# Mutations in a nanobody against a Glutamicibacter glutaredoxin family protein

The target is a glutaredoxin family protein from Glutamicibacter: MSKLVTLYTKPGSCGQCTSTRRSLDGAKIPYQEIVVNPSDKQSIDELKLIAKKLGEPETMPYVMVLDLDTEDTDGWFGYRPDKIDALELEIAGMPGGQE

The binder starts as this nanobody, numbered sequentially along its chain: QVQLQESGGGLVQAGGSLRLSCTTSGFVEHIIIYSWFRQAPGEEREFVGAIYFIGGSTDYADSVKGRFTISRDNAKNTFYLQMNSLKTEDTAVYYCAKMGLSRIGGDIEWKIYWGQGTQVTVSS

Modelled complex:
């Protein structure tokens, strides 16, 4: 099952970024990390808009998951171990992993 | 209605170059990723590369790194795949795709939209 996982982080200290990396690594979920420079105003403005559209606080990291087979997507801000656990099951093809 | 249309495919000799274009239209709240995929006969669709709106970075499959480049022209609603140093193994139908936020039934969701595909054939 093909997933495209992208992790957007900020430079410097970010506890939720660290926790997210650790959880993704522990689950053996491949991902691309994109460090968003604070001077990249366009990217920061886009992240703010995404957070507003999702009704979530703009708290790094931002995680995007794209299912290449089903075309389903998911996205969230912050450290969400519940989302990462569900994603791990889905990638492994375990029961309940198709949602 | 979101639409994507590839163009620029064709027959090229190994070692040659092609540039594919993907022109897109239709409403998406925000576009996050433009991407290219390909599918050779009898194989599953494989990721080729992407350009991310956030951060502006690119990502490529190992098999094409250093040979293919993705770029975009937001004013023309078009993104591109420049393919250099083509090999016979690059022969496939190439699909463009975009992902963004879309409003469905009062909810905002991430959606992927696919083009129709364009044939690239690399002869030895």
């Amino acid at each position: 099952m093909s997933k495209l996982v992208t992790l957007y982080t900020k430079p410097g200290s970010c506890g939720q970024c660290t926790s997210t990396r650790r959880s993704l690594d522990g689950a053996k979920i491949p991902y691309q990390e994109i460090v968003v420079n604070p001077s990249d105003k366009q990217s920061i403005d886009e992240l703010k808009l995404i957070a507003k559209k999702l009704g979530e606080p703009e708290t790094m990291p931002y995680v995007m998951v794209l299912d290449l087979d089903t075309e389903d997507t998911d996205g969230w801000f912050g450290y969400r171990p519940d989302k990462i656990d569900a994603l791990e099951l889905e990638i492994a093809g375990m029961p309940g992993g198709q949602e | 209605q979101v639409q994507l249309q590839e163009s620029g495919g064709g027959l090229v000799q190994a070692g040659g170059s092609l540039r594919l274009s993907c022109t897109t239209s239709g409403f998406v709240e925000h576009i996050i990723i433009y991407s290219w995929f390909r599918q050779a006969p009898g194989e599953e669709r494989e990721f080729v590369g992407a350009i991310y709106f956030i951060g502006g970075s690119t990502d490529y499959a190992d098999s094409v790194k250093g040979r293919f480049t993705i770029s975009r022209d937001n004013a023309k609603n078009t993104f591109y795949l420049q393919m250099n140093s083509l090999k016979t193994e690059d022969t496939a139908v190439y699909y463009c795709a975009k992902m963004g936020l879309s409003r469905i039934g009062g909810d905002i969701e991430w959606k992927i939209y696919w083009g129709q595909g364009t044939q690239v054939t690399v002869s030895s």

All structures and outcomes here are computed predictions about the binding interface, not measurements.

1. What does F53E/I108L do to the interaction with the target? It is predicted to tighten it, and this design becomes the parent. The starting nanobody cannot be placed reliably on the target. Now Leu108 in its CDR3 rests against target Leu49, a natural hydrophobic pairing, while Glu53 in its CDR2 finds no lasting partner. Since the mutations arrive together, neither can claim the gain alone.

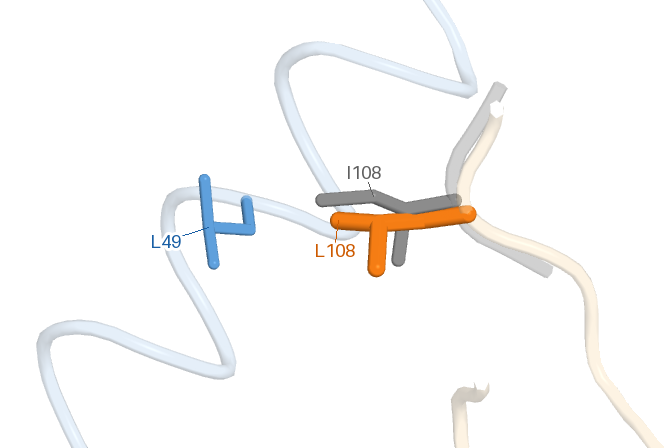
I108L beside target Leu49, with the old binder laid onto the new pose, the old side chain gray, the new one orange and the target blue. Throughout, dashed lines are the polar contacts of just the one model drawn; the discussion ignores those that don't recur across predictions.

2. Does Y52N weaken or strengthen the association? It does neither in the prediction, so the parent stays. The binder's Tyr52 lies across the target's strand residues Thr6, Gln32 and Ile34, whereas the smaller asparagine reaches only Ile34. A new contact between binder Trp110 and target Tyr8 may offset the loss.

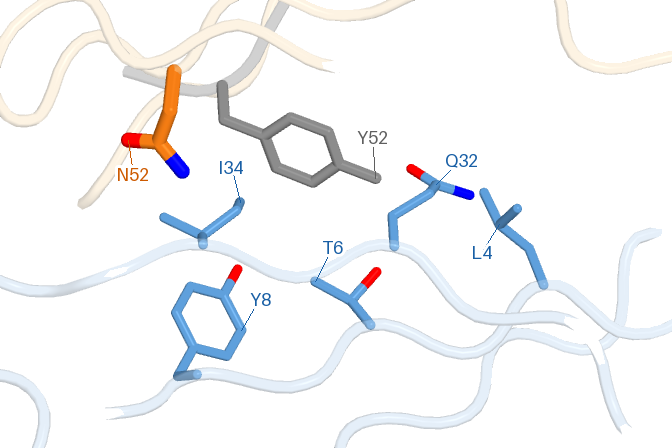
Y52N with target Leu4, Thr6, Tyr8, Gln32 and Ile34.

3. Is binding preserved with E109V? No, predicted binding is reduced, and we keep the parent. Glu109 in CDR3 only grazes target Lys53, but valine has no stable contact and gives up a plausible charge attraction. Binder Ile31, Tyr52 and Ile54 also lose touch with target Tyr8, Gln32 and Ile34, respectively, although binder Phe47 picks up Gln32.

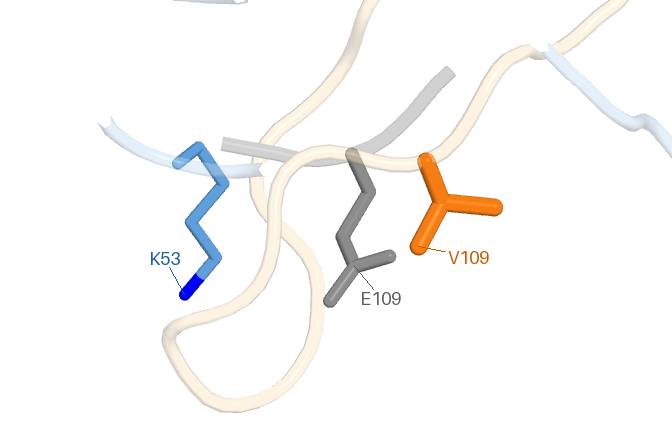
E109V with target Lys53.

4. What happens to the interaction with I31V/Y52G? It loosens greatly in the model, leaving no reliable placement, and the design is dropped. In the parent, Ile31 meets target Tyr8, Glu46 and Leu47, with a backbone hydrogen bond to Glu46, while Tyr52 covers the target's strands. Shrinking both probably removes too much packing, and glycine may also make CDR2 floppier, but we cannot separate the effects.

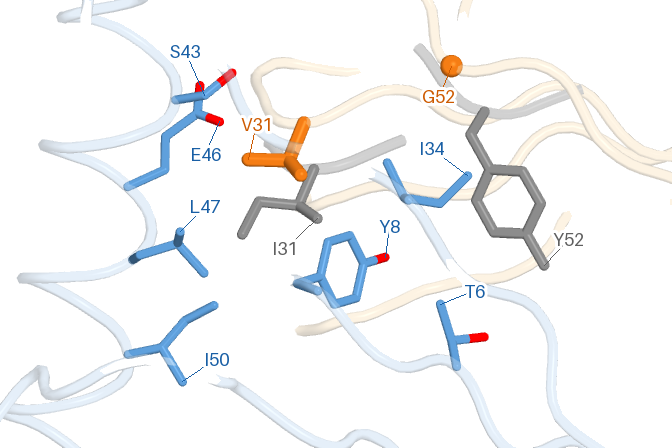
I31V/Y52G with target Thr6, Tyr8, Ile34, Ser43, Glu46, Leu47 and Ile50.

5. Does W110S strengthen or weaken the association? It is predicted to weaken it, so tryptophan stays. This large CDR3 side chain spans target Ile50, Tyr62, Met64 and Thr73 and hydrogen-bonds to Tyr62. Serine retains only Thr73, and binder Met99 loses target Met64 as well. A small polar group seems unable to cover this largely hydrophobic patch.

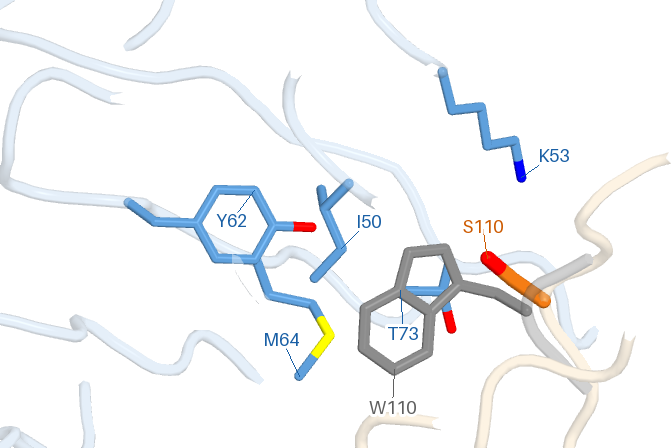
W110S with target Ile50, Lys53, Tyr62, Met64 and Thr73.

6. Is binding preserved with I112L? It is preserved and improved in the prediction, giving a new parent. Both isomers sit against target Leu66 and Glu71, so leucine's different branching may simply fit better. Elsewhere, binder His30 gains a hydrogen bond to target Gln42, while binder Ile31 loses its backbone bond to target Glu46 and binder Trp110 leaves target Ile50.

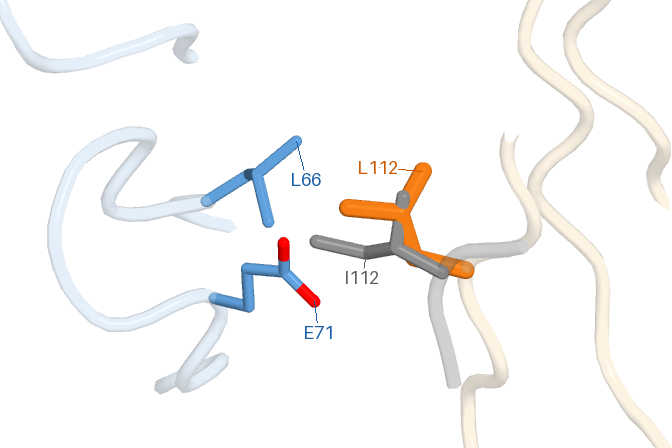
I112L with target Leu66 and Glu71.

7. What does Y52M do to the interaction? It loosens the modelled interaction and is not kept. Methionine holds target Ile34 but gives up Thr6 and Gln32. Asparagine does the same without penalty, so that loss alone is a poor explanation. The difference may be that the binder shifts here, pulling its Phe37, Phe47 and Ile54 away from target Leu68, Leu4 and Tyr8, respectively, even as other contacts form.

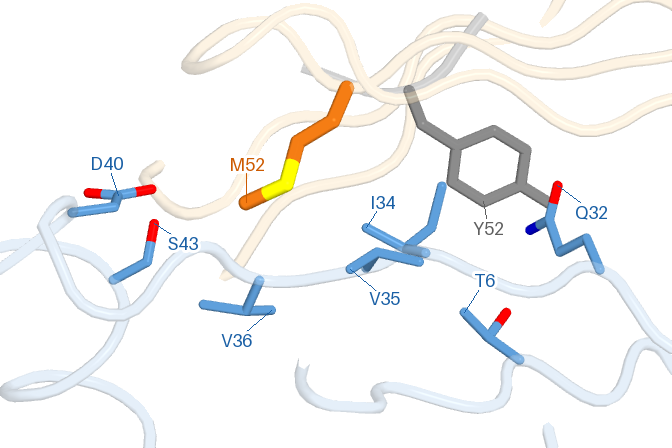
Y52M with target Thr6, Gln32, Ile34, Val35, Val36, Asp40 and Ser43.

8. Does R103L weaken or strengthen the association? It weakens the computed association, and the parent stands. Arg103 in CDR3 forms a salt bridge with target Glu46, which leucine trades for nonpolar contact with target Leu49. The trade appears poor, and hydrogen bonds also vanish between binder His30 and target Gln42 and between the binder's Leu108 backbone and target Lys53.

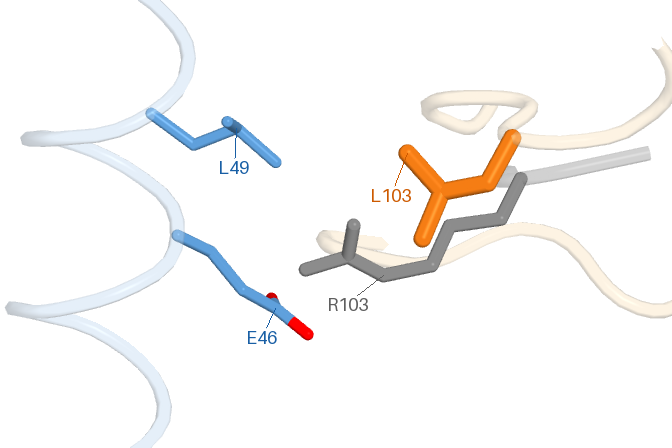
R103L with target Glu46 and Leu49.

9. Does binding hold up with M99L? Yes, it is predicted to improve, and Leu99 is carried forward. Old and new CDR3 side chains both nestle against target Met64 and Leu66, so the contacts do not explain the gain. Leucine is less flexible than methionine and may cost less to settle on this hydrophobic strand.

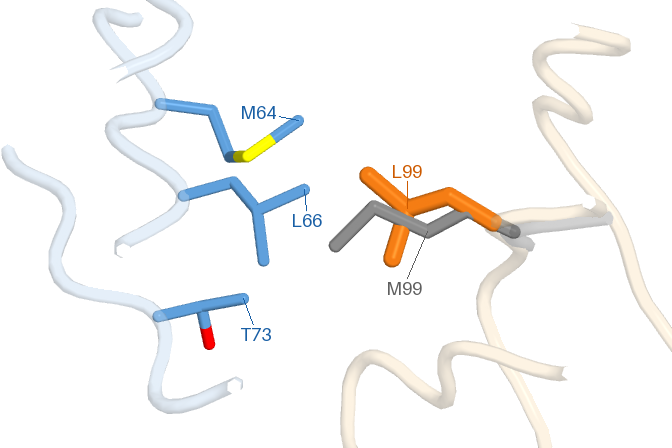
M99L with target Met64, Leu66 and Thr73.

10. How does Y34E affect the interaction? It tightens it in the model, and this design becomes the parent. Neither residue at this CDR1 position touches the target consistently, so the effect is presumably indirect. The binder repositions: its His30 leaves target Gln42 to hydrogen-bond with Glu46 and touch Leu49, and its Arg45 bonds backbone to backbone with target Met1. Binder Ile31 meanwhile loses target Tyr8 and Glu46.

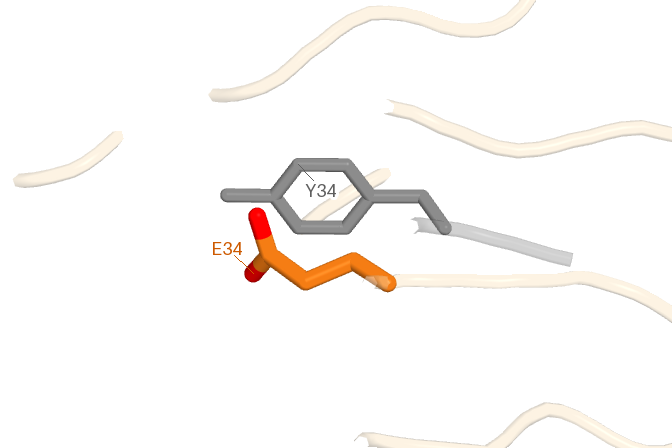
Y34E, with no target residue near enough to draw.

11. Is the association stronger or weaker with S102L/K111R? Neither, by prediction, and the parent is unchanged. One mutation adds hydrophobic bulk and the other keeps a positive charge, but these CDR3 positions have no persistent target partner before or after, which probably explains the indifference.

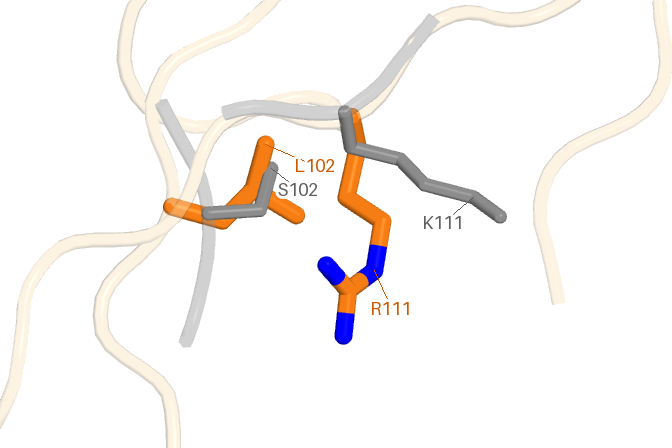
S102L/K111R, with no target residue close enough to show.

12. Is binding preserved with I54F? No, predicted binding falls sharply, so isoleucine stays. Ile54 in CDR2 tucks against Tyr8 on a target strand and Glu46 and Leu47 on a target helix. Phenylalanine lies against target Asp40 instead, suggesting that the ring does not fit the original site. The binder shifts, and its Arg45 loses hydrogen bonds to the backbones of target Met1 and Leu68.

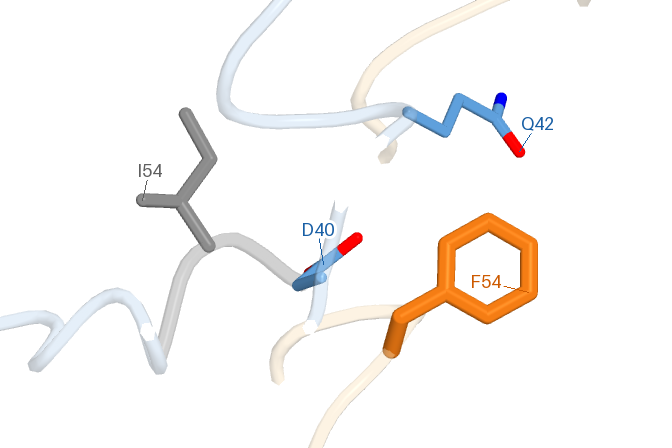
I54F with target Asp40 and Gln42, the old binder laid onto the new pose.

13. What does G55Y do to the interaction? It is expected to loosen it greatly, and the design is set aside. The binder's Gly55 backbone hydrogen-bonds to target Ser43, whereas tyrosine bonds to the backbone of target Asn37 and leans on Asp40. Glycine may allow a close approach that a bulky ring prevents. Binder His30 also loses packing against target Glu46 and Leu49, and binder Arg45 loses its bond to target Met1.

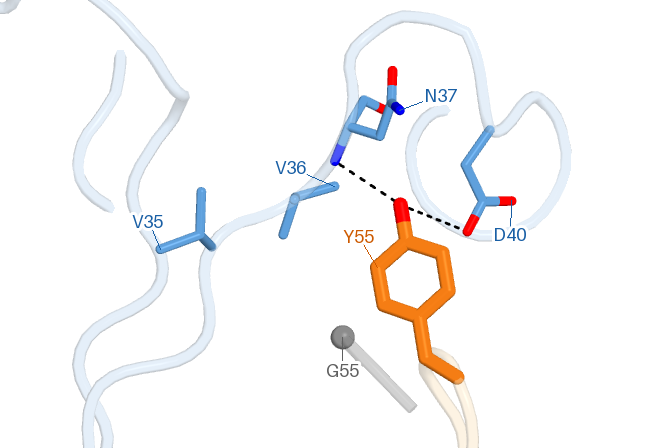
G55Y with target Val35, Val36, Asn37 and Asp40, the old binder laid onto the new pose.

14. Does E53F/T58I/S102L weaken or strengthen the association? It strengthens the predicted association, and all three mutations enter the parent. The binder's restored Phe53 only brushes target Ser43, as glutamate does, and its positions 58 and 102 have no stable target contact either way. Each change is toward a more hydrophobic residue, but the contacts do not explain the gain, and none is tested alone.

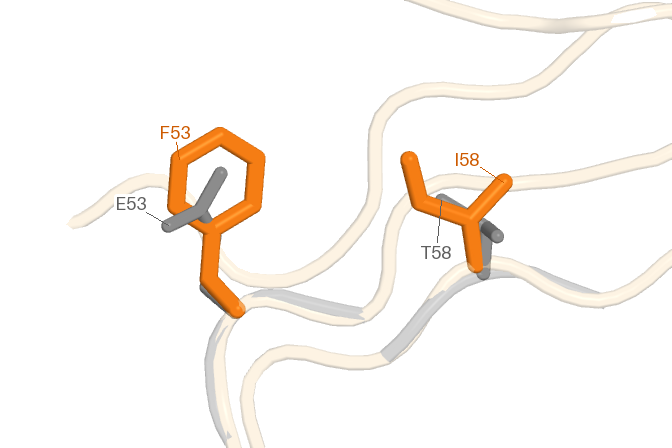
E53F/T58I, with no target residue near enough to draw.

15. Is binding preserved with Y52W? Yes, it is essentially preserved in the model, and the parent keeps tyrosine. Tryptophan covers the same target residues, Thr6, Gln32 and Ile34, and adds a hydrogen bond to Thr6. Binder Ile32 and Ser57 also reach target Met64 and Ile34, respectively, so extra contacts need not make a better design.

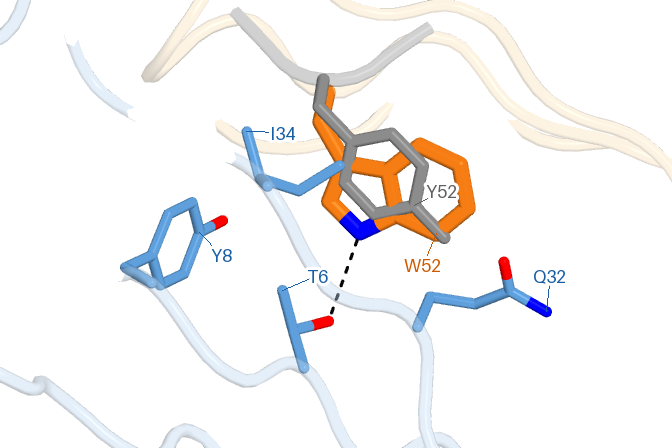
Y52W with target Thr6, Tyr8, Gln32 and Ile34.

16. What becomes of the interaction with H30K/I54V/L112K? It is predicted to loosen drastically, with no dependable binding geometry, so the parent stays. The parent's His30 hydrogen-bonds to target Glu46, its Ile54 fits against target Tyr8, Glu46 and Leu47, and its Leu112 meets target Leu66 and Glu71. Trimming one packed side chain while putting charges in place of the others may disturb too much at once, though no single mutation can be blamed.

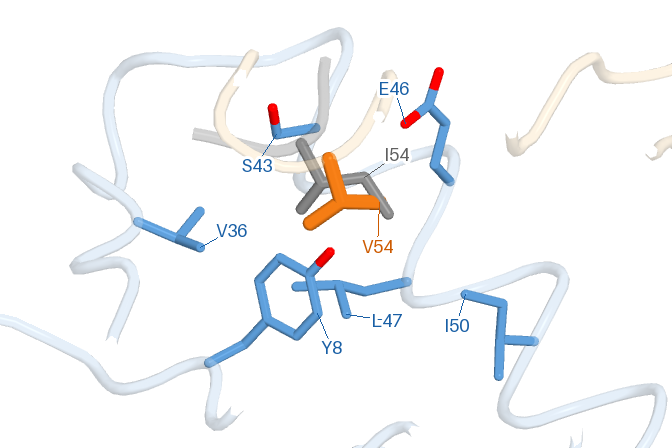
I54V with target Tyr8, Val36, Ser43, Glu46, Leu47 and Ile50.

17. Does L112N strengthen or weaken the association? It weakens the modelled association, and leucine is retained. Asparagine still meets target Glu71 but loses Leu66, suggesting that this spot needs a nonpolar partner. The binder's framework suffers too: its Arg45 loses the backbone bond to target Met1 and packing against Leu68, and its Phe47 parts from Met1.

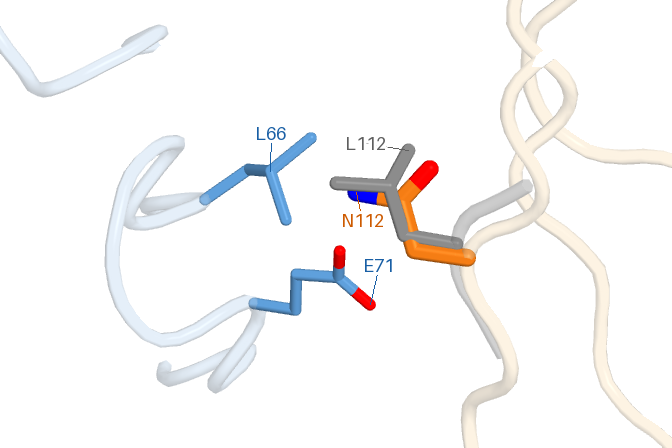
L112N with target Leu66 and Glu71.

18. Is binding maintained with V28I? Yes, predicted binding is about the same, and the parent stays. Isoleucine adds just one carbon at a CDR1 position where neither residue steadily engages the target, so there is probably little to gain or lose.

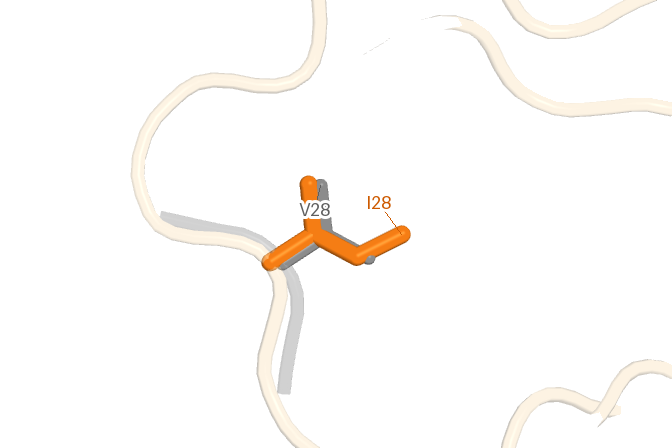
V28I, with no target residue close enough to show.

19. What does Y52F do to the interaction? Nothing notable: the computed interaction holds, and the mutation is not adopted. Phenylalanine lies over target Thr6, Gln32 and Ile34 just as tyrosine does, which suggests that the hydroxyl contributes little.

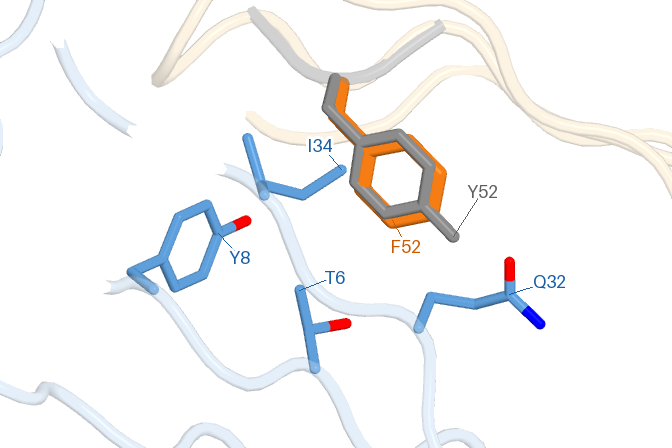
Y52F with target Thr6, Tyr8, Gln32 and Ile34.

The best overall is design 14, which differs from the start by Y34E/T58I/M99L/S102L/I108L/I112L. It has a confidently modelled interface and is predicted to bind far better than the start.

Its sequence is: QVQLQESGGGLVQAGGSLRLSCTTSGFVEHIIIESWFRQAPGEEREFVGAIYFIGGSIDYADSVKGRFTISRDNAKNTFYLQMNSLKTEDTAVYYCAKLGLLRIGGDLEWKLYWGQGTQVTVSS

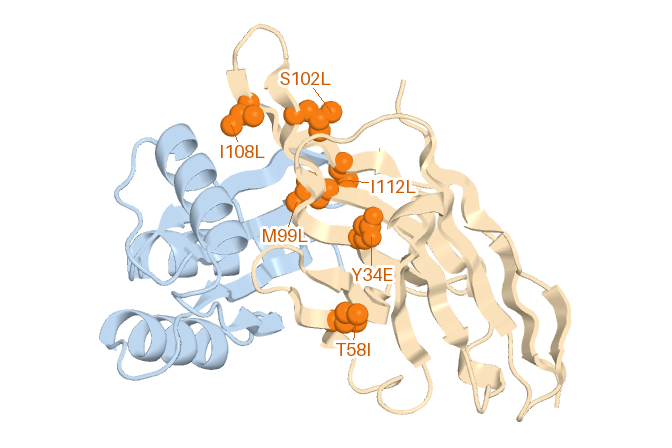
The whole final complex, with the target pale blue, the binder pale orange and side chains that differ from the start as orange spheres.

So what does this target want from a binder? The predictions favor a hydrophobic CDR3 face: leucines at 99 and 112 over the target strand bearing Met64 and Leu66, Leu108 against target Leu49, and the large Trp110 across target Ile50, Met64 and Thr73. Alongside these they favor binder Glu109, which forms a salt bridge with target Lys53, and binder Arg103, although its earlier bridge to target Glu46 is not among the final contacts. There, binder His30 hydrogen-bonds to Glu46.

In CDR2, the predictions favor Ile54 against target Tyr8, Glu46 and Leu47, and Gly55 beside target Ser43. Binder position 52 accepts tyrosine, phenylalanine, tryptophan or, in an earlier parent, asparagine, but fares worse with methionine. The binder's framework residues Phe37, Glu44, Arg45, Phe47 and Trp114, none of them varied, complete the modelled interface around target Met1, Leu4, Leu68, Asp69 and Glu71.

The predictions argue against aromatic bulk at binder positions 54 and 55, small polar residues at 110 and 112, nonpolar replacements for the charges at 103 and 109, and shrinking or charging several contact residues at once.